The target is a glyoxalase from Bacteroidota, possibly a single domain of it.

Target sequence: MTFEKLVPNIFYVDINDGLKFFVDCLDFEIGYDEIKSKNPFCVLEKDGLRINLFQNAELAKEHYPEF

Starting antibody Fv, with VH and VL each numbered sequentially: VH: EVQLEESGPELVRPGTSVKISCKASGYTSTFYYIGWVKQRPGHGFEWIGDIDMSDRDTTNNEKFRGKAILTADTSSSTAYMQLSSLTSEDSAVYFCARIPGGVYMVVYWGQGTSVTVSS VL: DIVLTQAAFSNPVTLGASASISCRSSKSVVKTLVFTYFYWYLQKPGQSPQLLIYQASNLFSGAPDRFSGSGSGTDFTLRISRVEAEDVGVYYCAQEDDGLYTFGGGTKLEIK

Modelled complex:
Amino acid sequence: MTFEKLVPNIFYVDINDGLKFFVDCLDFEIGYDEIKSKNPFCVLEKDGLRINLFQNAELAKEHYPEF
Amino acid sequence: EVQLEESGPELVRPGTSVKISCKASGYTSTFYYIGWVKQRPGHGFEWIGDIDMSDRDTTNNEKFRGKAILTADTSSSTAYMQLSSLTSEDSAVYFCARIPGGVYMVVYWGQGTSVTVSS
Amino acid sequence: DIVLTQAAFSNPVTLGASASISCRSSKSVVKTLVFTYFYWYLQKPGQSPQLLIYQASNLFSGAPDRFSGSGSGTDFTLRISRVEAEDVGVYYCAQEDDGLYTFGGGTKLEIK
């Protein structure tokens, strides 16, 4: 039996807000990043938890309109 | 800085096996994959498969079933590929490649291991 | 099976001119909400491949800003705005579907 690994994608208008929350406050580690790209993203991990942060204003507003 | 160092060139006889290694360094994360790619003149690049360096789970190209077996020693950050029942069709340069966890894009490549199967 | 088709050679260009390299996929490239699973690589003579463009159009942080990518569906283009001598090599497109990568046959950049 093969389990598919789930990695949540979380969208921010400004990815630095996500880095402050997950890295500075929750002690996630950065595994990989393209933070200086025109479309910044990073891959974060902590204690077996794995998440992706993306800077994308349209998707952040569409998925999290109260932010 | 990120580096992938592969083992040295192999000159081997048909019908034998060979095991090549790929040591990853410069990573802070334990969540990444090592992929393997075959390059031959006239055939371009062929994807063999990858191994999750956190749990040794593999994704394998069916075209290489029975030919390539992917393993890893995660404590030493080293991935291995064993090629069995070697024929002249297995003569190639084999690259390892690093894939960040959570995204499926090959970012870094090893220097390549030349395997020559001589009859 | 997915086939990525590239011409074996680019149209020759002079140094400093623009060049374009095309890639056609036999099947629409996988696109999700966040990713287009299409990539461009350069293999310089005697070297390993290096990533230039990811997600069809995003410049990799280690690549010169002279490179750009465009396209969607089955048709993709790599553009080099000011070709330099160091850009000589073979350019490969690649796509990923269900954990398996497929590469184009490569296009050799020619400078006249």

All structures and binding effects described here come from calculation rather than experiment.

In silico, VH F31Y should leave affinity for the target about the same. Phe31, in CDR-H1, rests against the target's Val7 and Arg50. Tyrosine keeps Arg50 and gives up Val7, packing instead against Glu45 and Gly48 and forming a hydrogen bond to the Gly48 backbone. The added hydroxyl lets the ring take on a polar partner, but the new contacts appear only to offset the lost one. The starting design remains the running best.

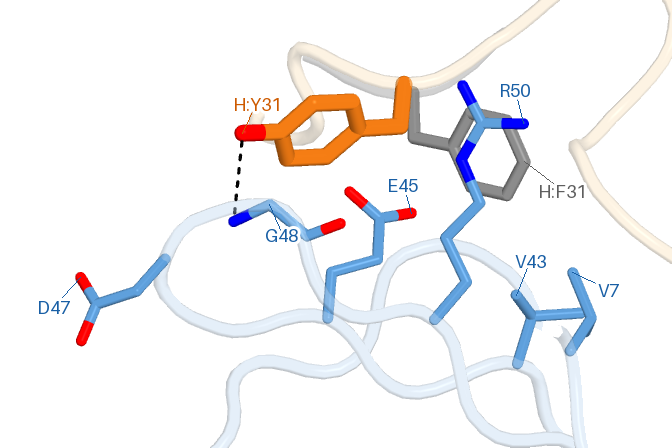
VH F31Y near the target's Val7, Glu45, Gly48 and Arg50, with the old side chain in gray, the new one in orange and target residues in blue. In every panel, a dashed line is a polar contact in that particular model; the description keeps to bonds found in a majority of the models.

The VL Y54K substitution is predicted to reduce affinity for the target. Although Tyr54 is a framework residue, it works directly at the interface, packing against the target's Glu34 and Phe41 and hydrogen bonding to Ser37. Lysine might seem a natural partner for Glu34, but a flexible, charged chain probably cannot replace both a flat ring and a well-placed hydroxyl. The mutant cannot be positioned reliably on the target, so its contacts are unknown. Tyr54 stays.

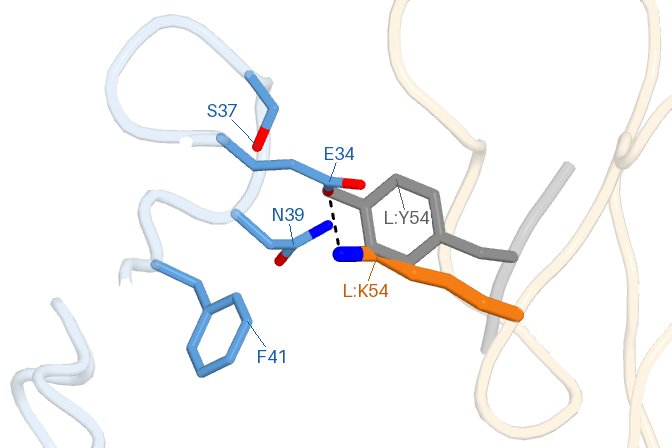
VL Y54K with the target's Glu34, Ser37, Asn39 and Phe41.

According to the prediction, VH G102V makes the binder worse at holding the target. Gly102, in CDR-H3, forms a backbone hydrogen bond to the target's Asn52. Valine loses this bond and packs against Val7. Nearby, VH Phe31 gains contact with the target's Glu45 and Gly48, while VH Ser54 loses its hydrogen bond to Arg50. A branched side chain may shift the loop enough to cost more in polar bonds than it returns in packing. Glycine is retained.

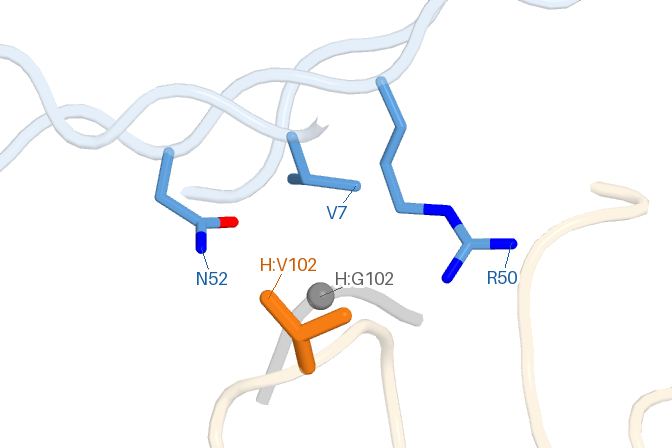
VH G102V with the target's Val7, Arg50 and Asn52.

Under VH Y108F, computed binding to the target is essentially unaffected. Neither the tyrosine nor the phenylalanine at this CDR-H3 position makes lasting contact with the target, so removing the hydroxyl plausibly takes nothing from the interface. The mutation is not kept.

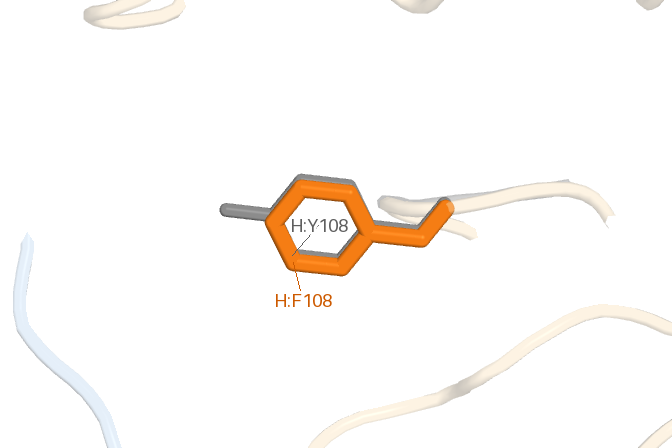
VH Y108F, with no target residue near enough to be drawn.

Should VL F60K be adopted, the target is expected to be held about equally tightly. Phe60, in CDR-L2, packs against the target's Glu34, and lysine forms a salt bridge with the same residue. Charged groups must give up some of their water to pair, which may be why the bridge is worth no more than the ring it replaces. The running best keeps Phe60.

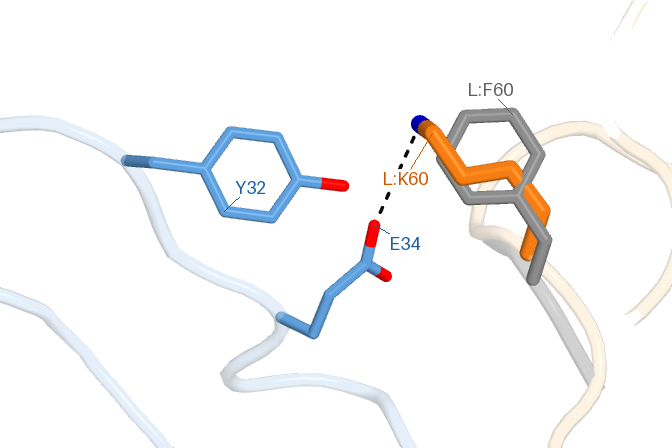
VL F60K with the target's Tyr32 and Glu34.

In silico, VH V107I should make little difference to affinity for the target. Valine and isoleucine at this CDR-H3 position both lie against the target's Tyr32, an aromatic surface that suits either aliphatic side chain. In the mutant, however, VH Met105 loses its own contact with that tyrosine. The extra carbon seems to redistribute the packing around one ring without adding to it, and Val107 stays.

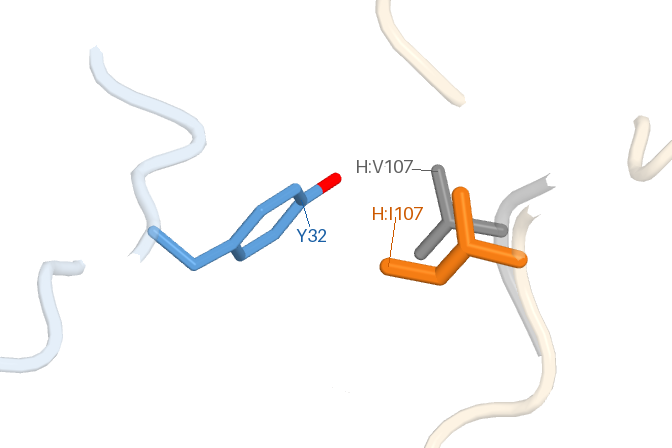
VH V107I with the target's Tyr32.

The VH G101W substitution reduces modelled affinity for the target. Gly101, in CDR-H3, only grazes the target's Val43 and Asn52. Tryptophan reaches Lys5, Val7 and Arg50, and VH Phe31 picks up the target's Glu45 and Gly48. These added contacts do not explain the decline. One possibility is that the loop depends on the small size or backbone freedom of glycine, so that a side chain here brings strain. The mutation is dropped.

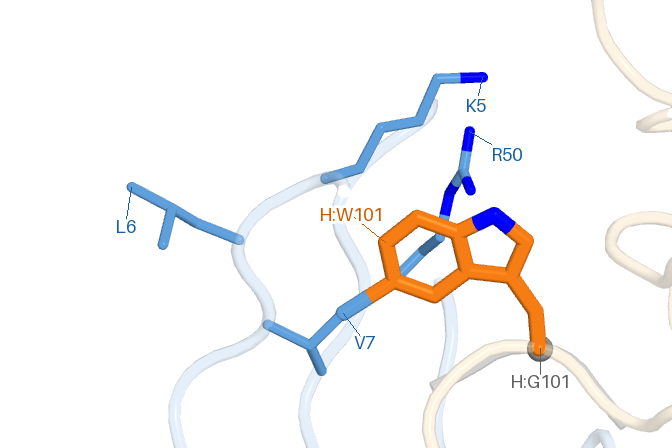
VH G101W with the target's Lys5, Leu6, Val7 and Arg50.

According to the prediction, VH D57E makes the binder no better or worse at holding the target. Asp57, in CDR-H2, lies at the fringe of the target's Thr2 and Lys5. Glutamate, one carbon longer, forms a salt bridge with Lys5. That lysine is already paired with VH Asp52 and Asp55, so another acidic partner probably has little left to offer. Asp57 is retained.

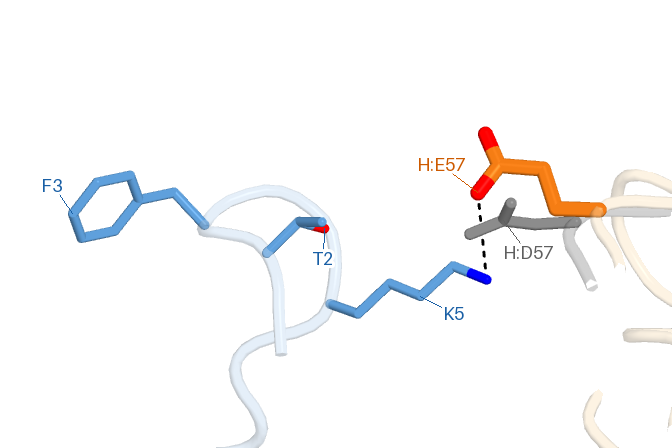
VH D57E with the target's Thr2, Phe3 and Lys5.

Under VH G101Y together with VL Y54R, predicted binding to the target is far worse. The mutant puts a ring on a glycine that scarcely meets the target's Val43 and Asn52, and removes the tyrosine that engages Glu34, Ser37 and Phe41. No trustworthy model of the complex emerges. Each mutation resembles an earlier unfavorable one, an aromatic at VH 101 and a cation at VL 54, so both may contribute, but their shares cannot be separated. Neither is kept.

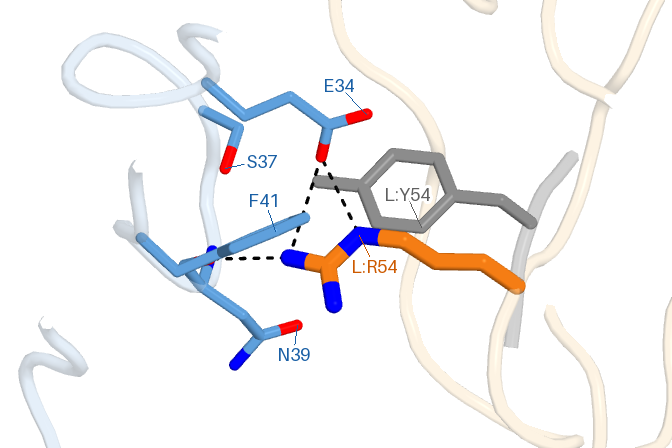
VL Y54R with the target's Glu34, Ser37, Asn39 and Phe41.

Should VH D52W and VH V103L be adopted together, the target is predicted to be held more weakly. Asp52, in CDR-H2, forms a salt bridge with the target's Lys5, while Val103, in CDR-H3, packs against Phe41 and Val43. Tryptophan cannot supply the negative charge, and leucine changes the shape presented to a hydrophobic patch. Either could be responsible, and the mutant's placement is too uncertain to show new contacts. Both original residues stay.

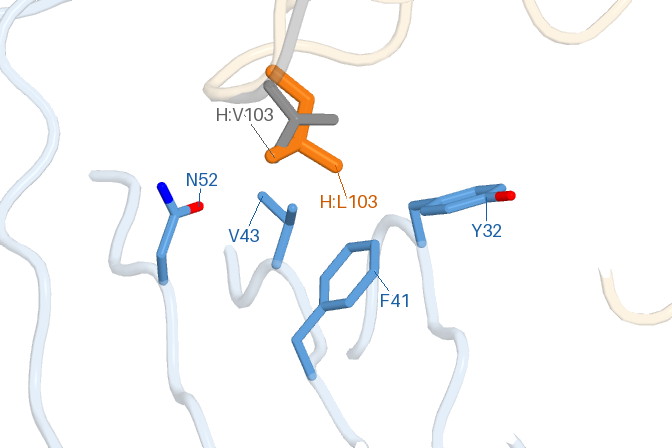
VH V103L with the target's Tyr32, Phe41, Val43 and Asn52.

In silico, VH F31E combined with VL F60Y should lower affinity for the target. The two phenylalanines normally pack against the target, VH Phe31 on Val7 and Arg50 and VL Phe60 on Glu34. The calculation settles on no dependable binding arrangement for the mutant. Glutamate is the more drastic change, since it removes a ring and brings negative charge near the target's Glu45 and Asp47, but neither mutation is tested alone. The starting design is still the running best.

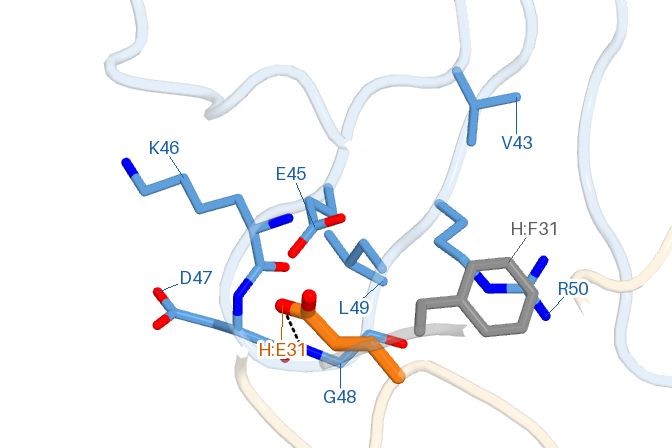
VH F31E with the target's Val43, Glu45, Asp47 and Arg50 among the surrounding residues.

The double substitution VH P100V and VL V34I is predicted to enhance affinity for the target. In CDR-H3, valine packs against the target's Tyr32, as proline does. In CDR-L1, isoleucine keeps valine's contacts with Phe11 and Phe54. Since the partners are unchanged, any explanation is an inference: isoleucine may fill the space beside two aromatic rings more completely, and replacing proline may let CDR-H3 settle differently. The gain belongs to the pair, and this mutant becomes the running best.

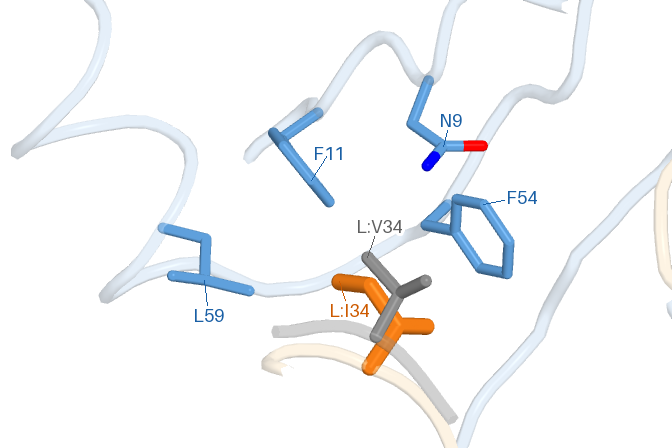
VL V34I with the target's Asn9, Phe11, Phe54 and Leu59.

According to the prediction, VH S29Y with VL S57Y leaves the binder about as good at holding the target as the running best. VH Ser29, in CDR-H1, packs against the target's Gly31 and hydrogen bonds to Glu45. Tyrosine gives up that bond but covers Gly31, Val43 and Glu45. VL Ser57, in CDR-L2, just brushes the target's Lys38, and tyrosine there finds no stable partner. Meanwhile VH Met105 trades the target's Tyr32 for Phe41. Gains and losses seem to balance, and neither mutation is carried forward.

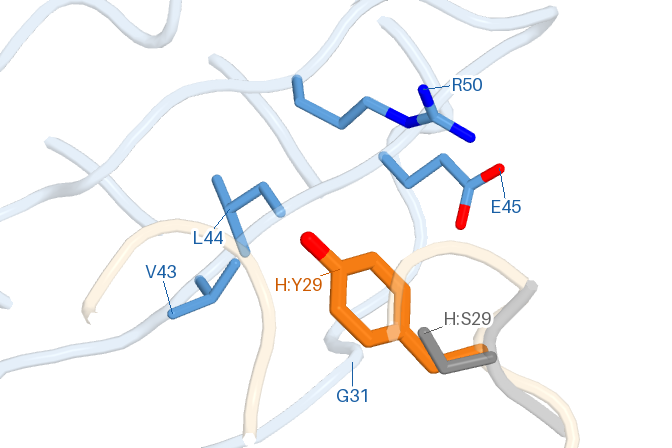
VH S29Y with the target's Gly31, Val43, Glu45 and Arg50.

Under VL S57R, modelled binding to the target is largely unchanged. Arginine makes no persistent contact in place of serine's glancing one with the target's Lys38. Two positive charges might be expected to repel, but these long side chains probably have room to turn away into solvent. Ser57 stays.

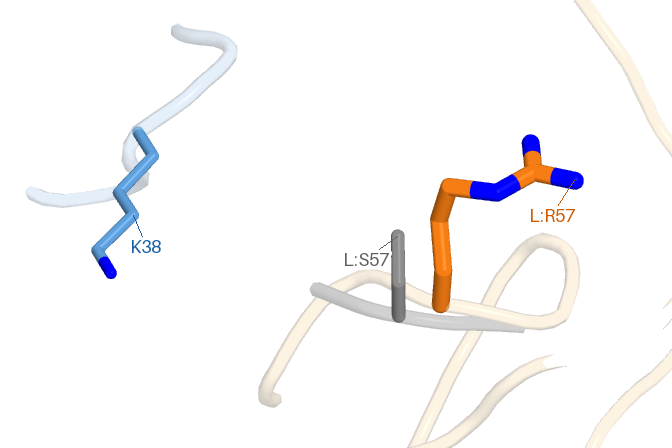
VL S57R with the target's Lys38.

Should VL S57T be adopted, the computed hold on the target will be about as tight as before. Where serine is only marginally in contact, threonine makes a backbone hydrogen bond with the target's Lys38. An exposed hydrogen bond competes with water and may yield little net gain. Together with the tyrosine and arginine mutants, this suggests a tolerant position at the rim of the interface. The running best is unchanged.

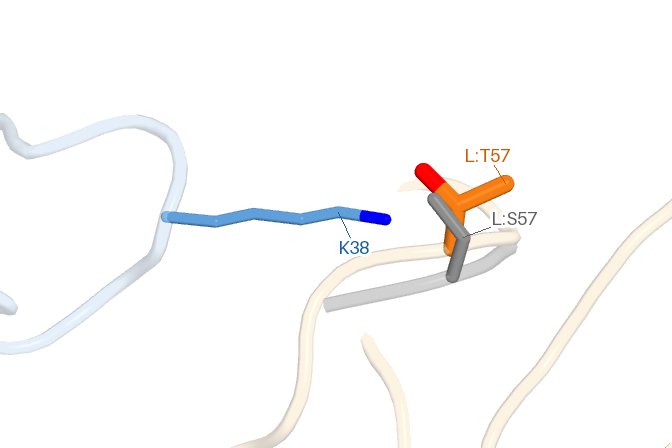
VL S57T with the target's Lys38.

In silico, VH G101V should lower affinity for the target sharply. Glycine lightly touches the target's Val43, and valine makes only faint contact with Val43, Arg50 and Asn52. VH Phe31 loses the target's Val7, while VH Met105 gains Phe41. These shifts hardly account for so large a drop. With tryptophan also unfavorable, and tyrosine part of an unfavorable pair, the likeliest reading is that the loop needs a conformation that glycine adopts most easily. Gly101 is retained.

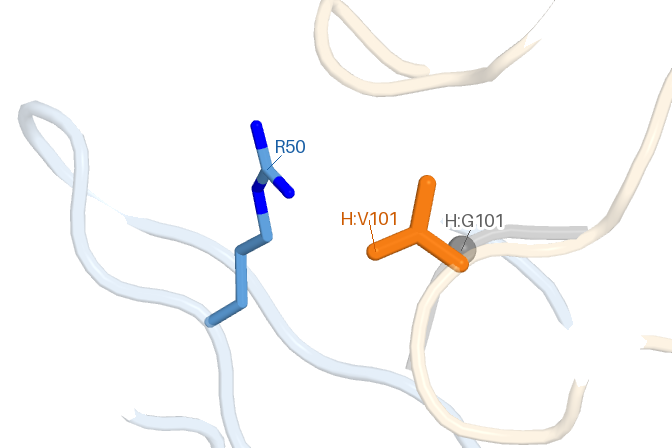
VH G101V with the target's Arg50.

The VL F35L substitution enhances predicted affinity for the target. Both side chains at this CDR-L1 position pack against the target's Phe54, and the contact changes involve their neighbors: VL Ile34 gains the target's Asn56, while VL Leu33 loses Leu59. The smaller leucine may let the loop seat itself more comfortably against the ring, though the contacts alone do not establish this. The mutant becomes the running best.

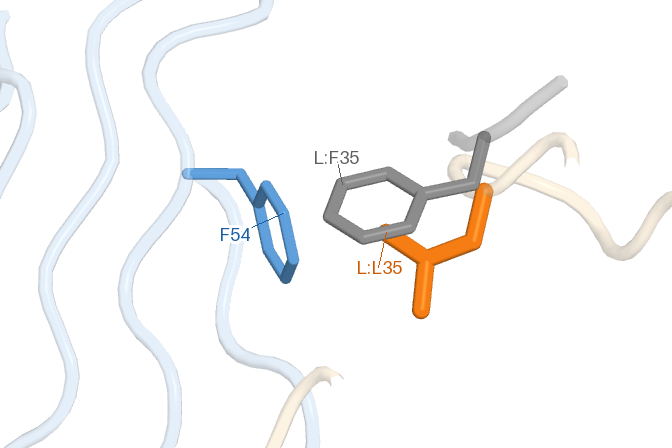
VL F35L with the target's Phe54.

The best design overall carries VH P100V, VL V34I and VL F35L. It is predicted to bind far better than the starting design, with moderate confidence in the modelled interface.

Final sequence: VH: EVQLEESGPELVRPGTSVKISCKASGYTSTFYYIGWVKQRPGHGFEWIGDIDMSDRDTTNNEKFRGKAILTADTSSSTAYMQLSSLTSEDSAVYFCARIVGGVYMVVYWGQGTSVTVSS VL: DIVLTQAAFSNPVTLGASASISCRSSKSVVKTLILTYFYWYLQKPGQSPQLLIYQASNLFSGAPDRFSGSGSGTDFTLRISRVEAEDVGVYYCAQEDDGLYTFGGGTKLEIK

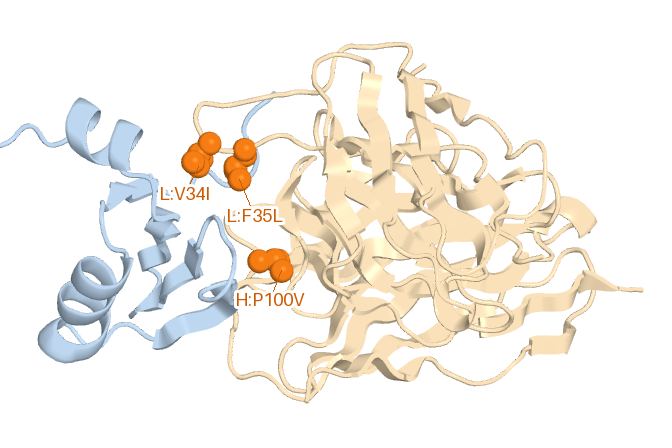
The final complex, with the target in pale blue, the binder in pale orange and side chains that differ from the start as orange spheres.

The predictions favor a binder that covers the aromatic residues on the target's strands with moderately sized aliphatic side chains. VL Ile34 packs against the target's Phe11, Phe54, Asn56 and Leu59, with VL Leu35 joining it on Phe54. VH Val100, Val103, Met105 and Val107 together cover the target's Tyr32 and Phe41. Both predicted improvements come from reshaping existing hydrophobic contacts in these two regions.

Around this packing, the models favor keeping VL Tyr54 against the target's Glu34, Ser37 and Phe41, and either phenylalanine or tyrosine at VH 31 beside Arg50. The polar contacts of the final model pair VH Asp52, Asp55 and Asp57 with the target's Lys5, VH Ser29 and Thr30 with Glu45, and VH Ser54 with Arg50. On the other chain, VL Asn58 bonds to the target's Asn39 and VL Ser61 to Glu34. Extra salt bridges or hydrogen bonds at VH 57, VL 57 and VL 60 bring no clear predicted gain.

The predictions argue against replacing VH Gly101 or Gly102, the latter of which bonds through its backbone to the target's Asn52, and against a positive charge at VL 54. With less certainty, because the evidence comes from double mutants, they also discourage an acid at VH 31 and the loss of the acid at VH 52.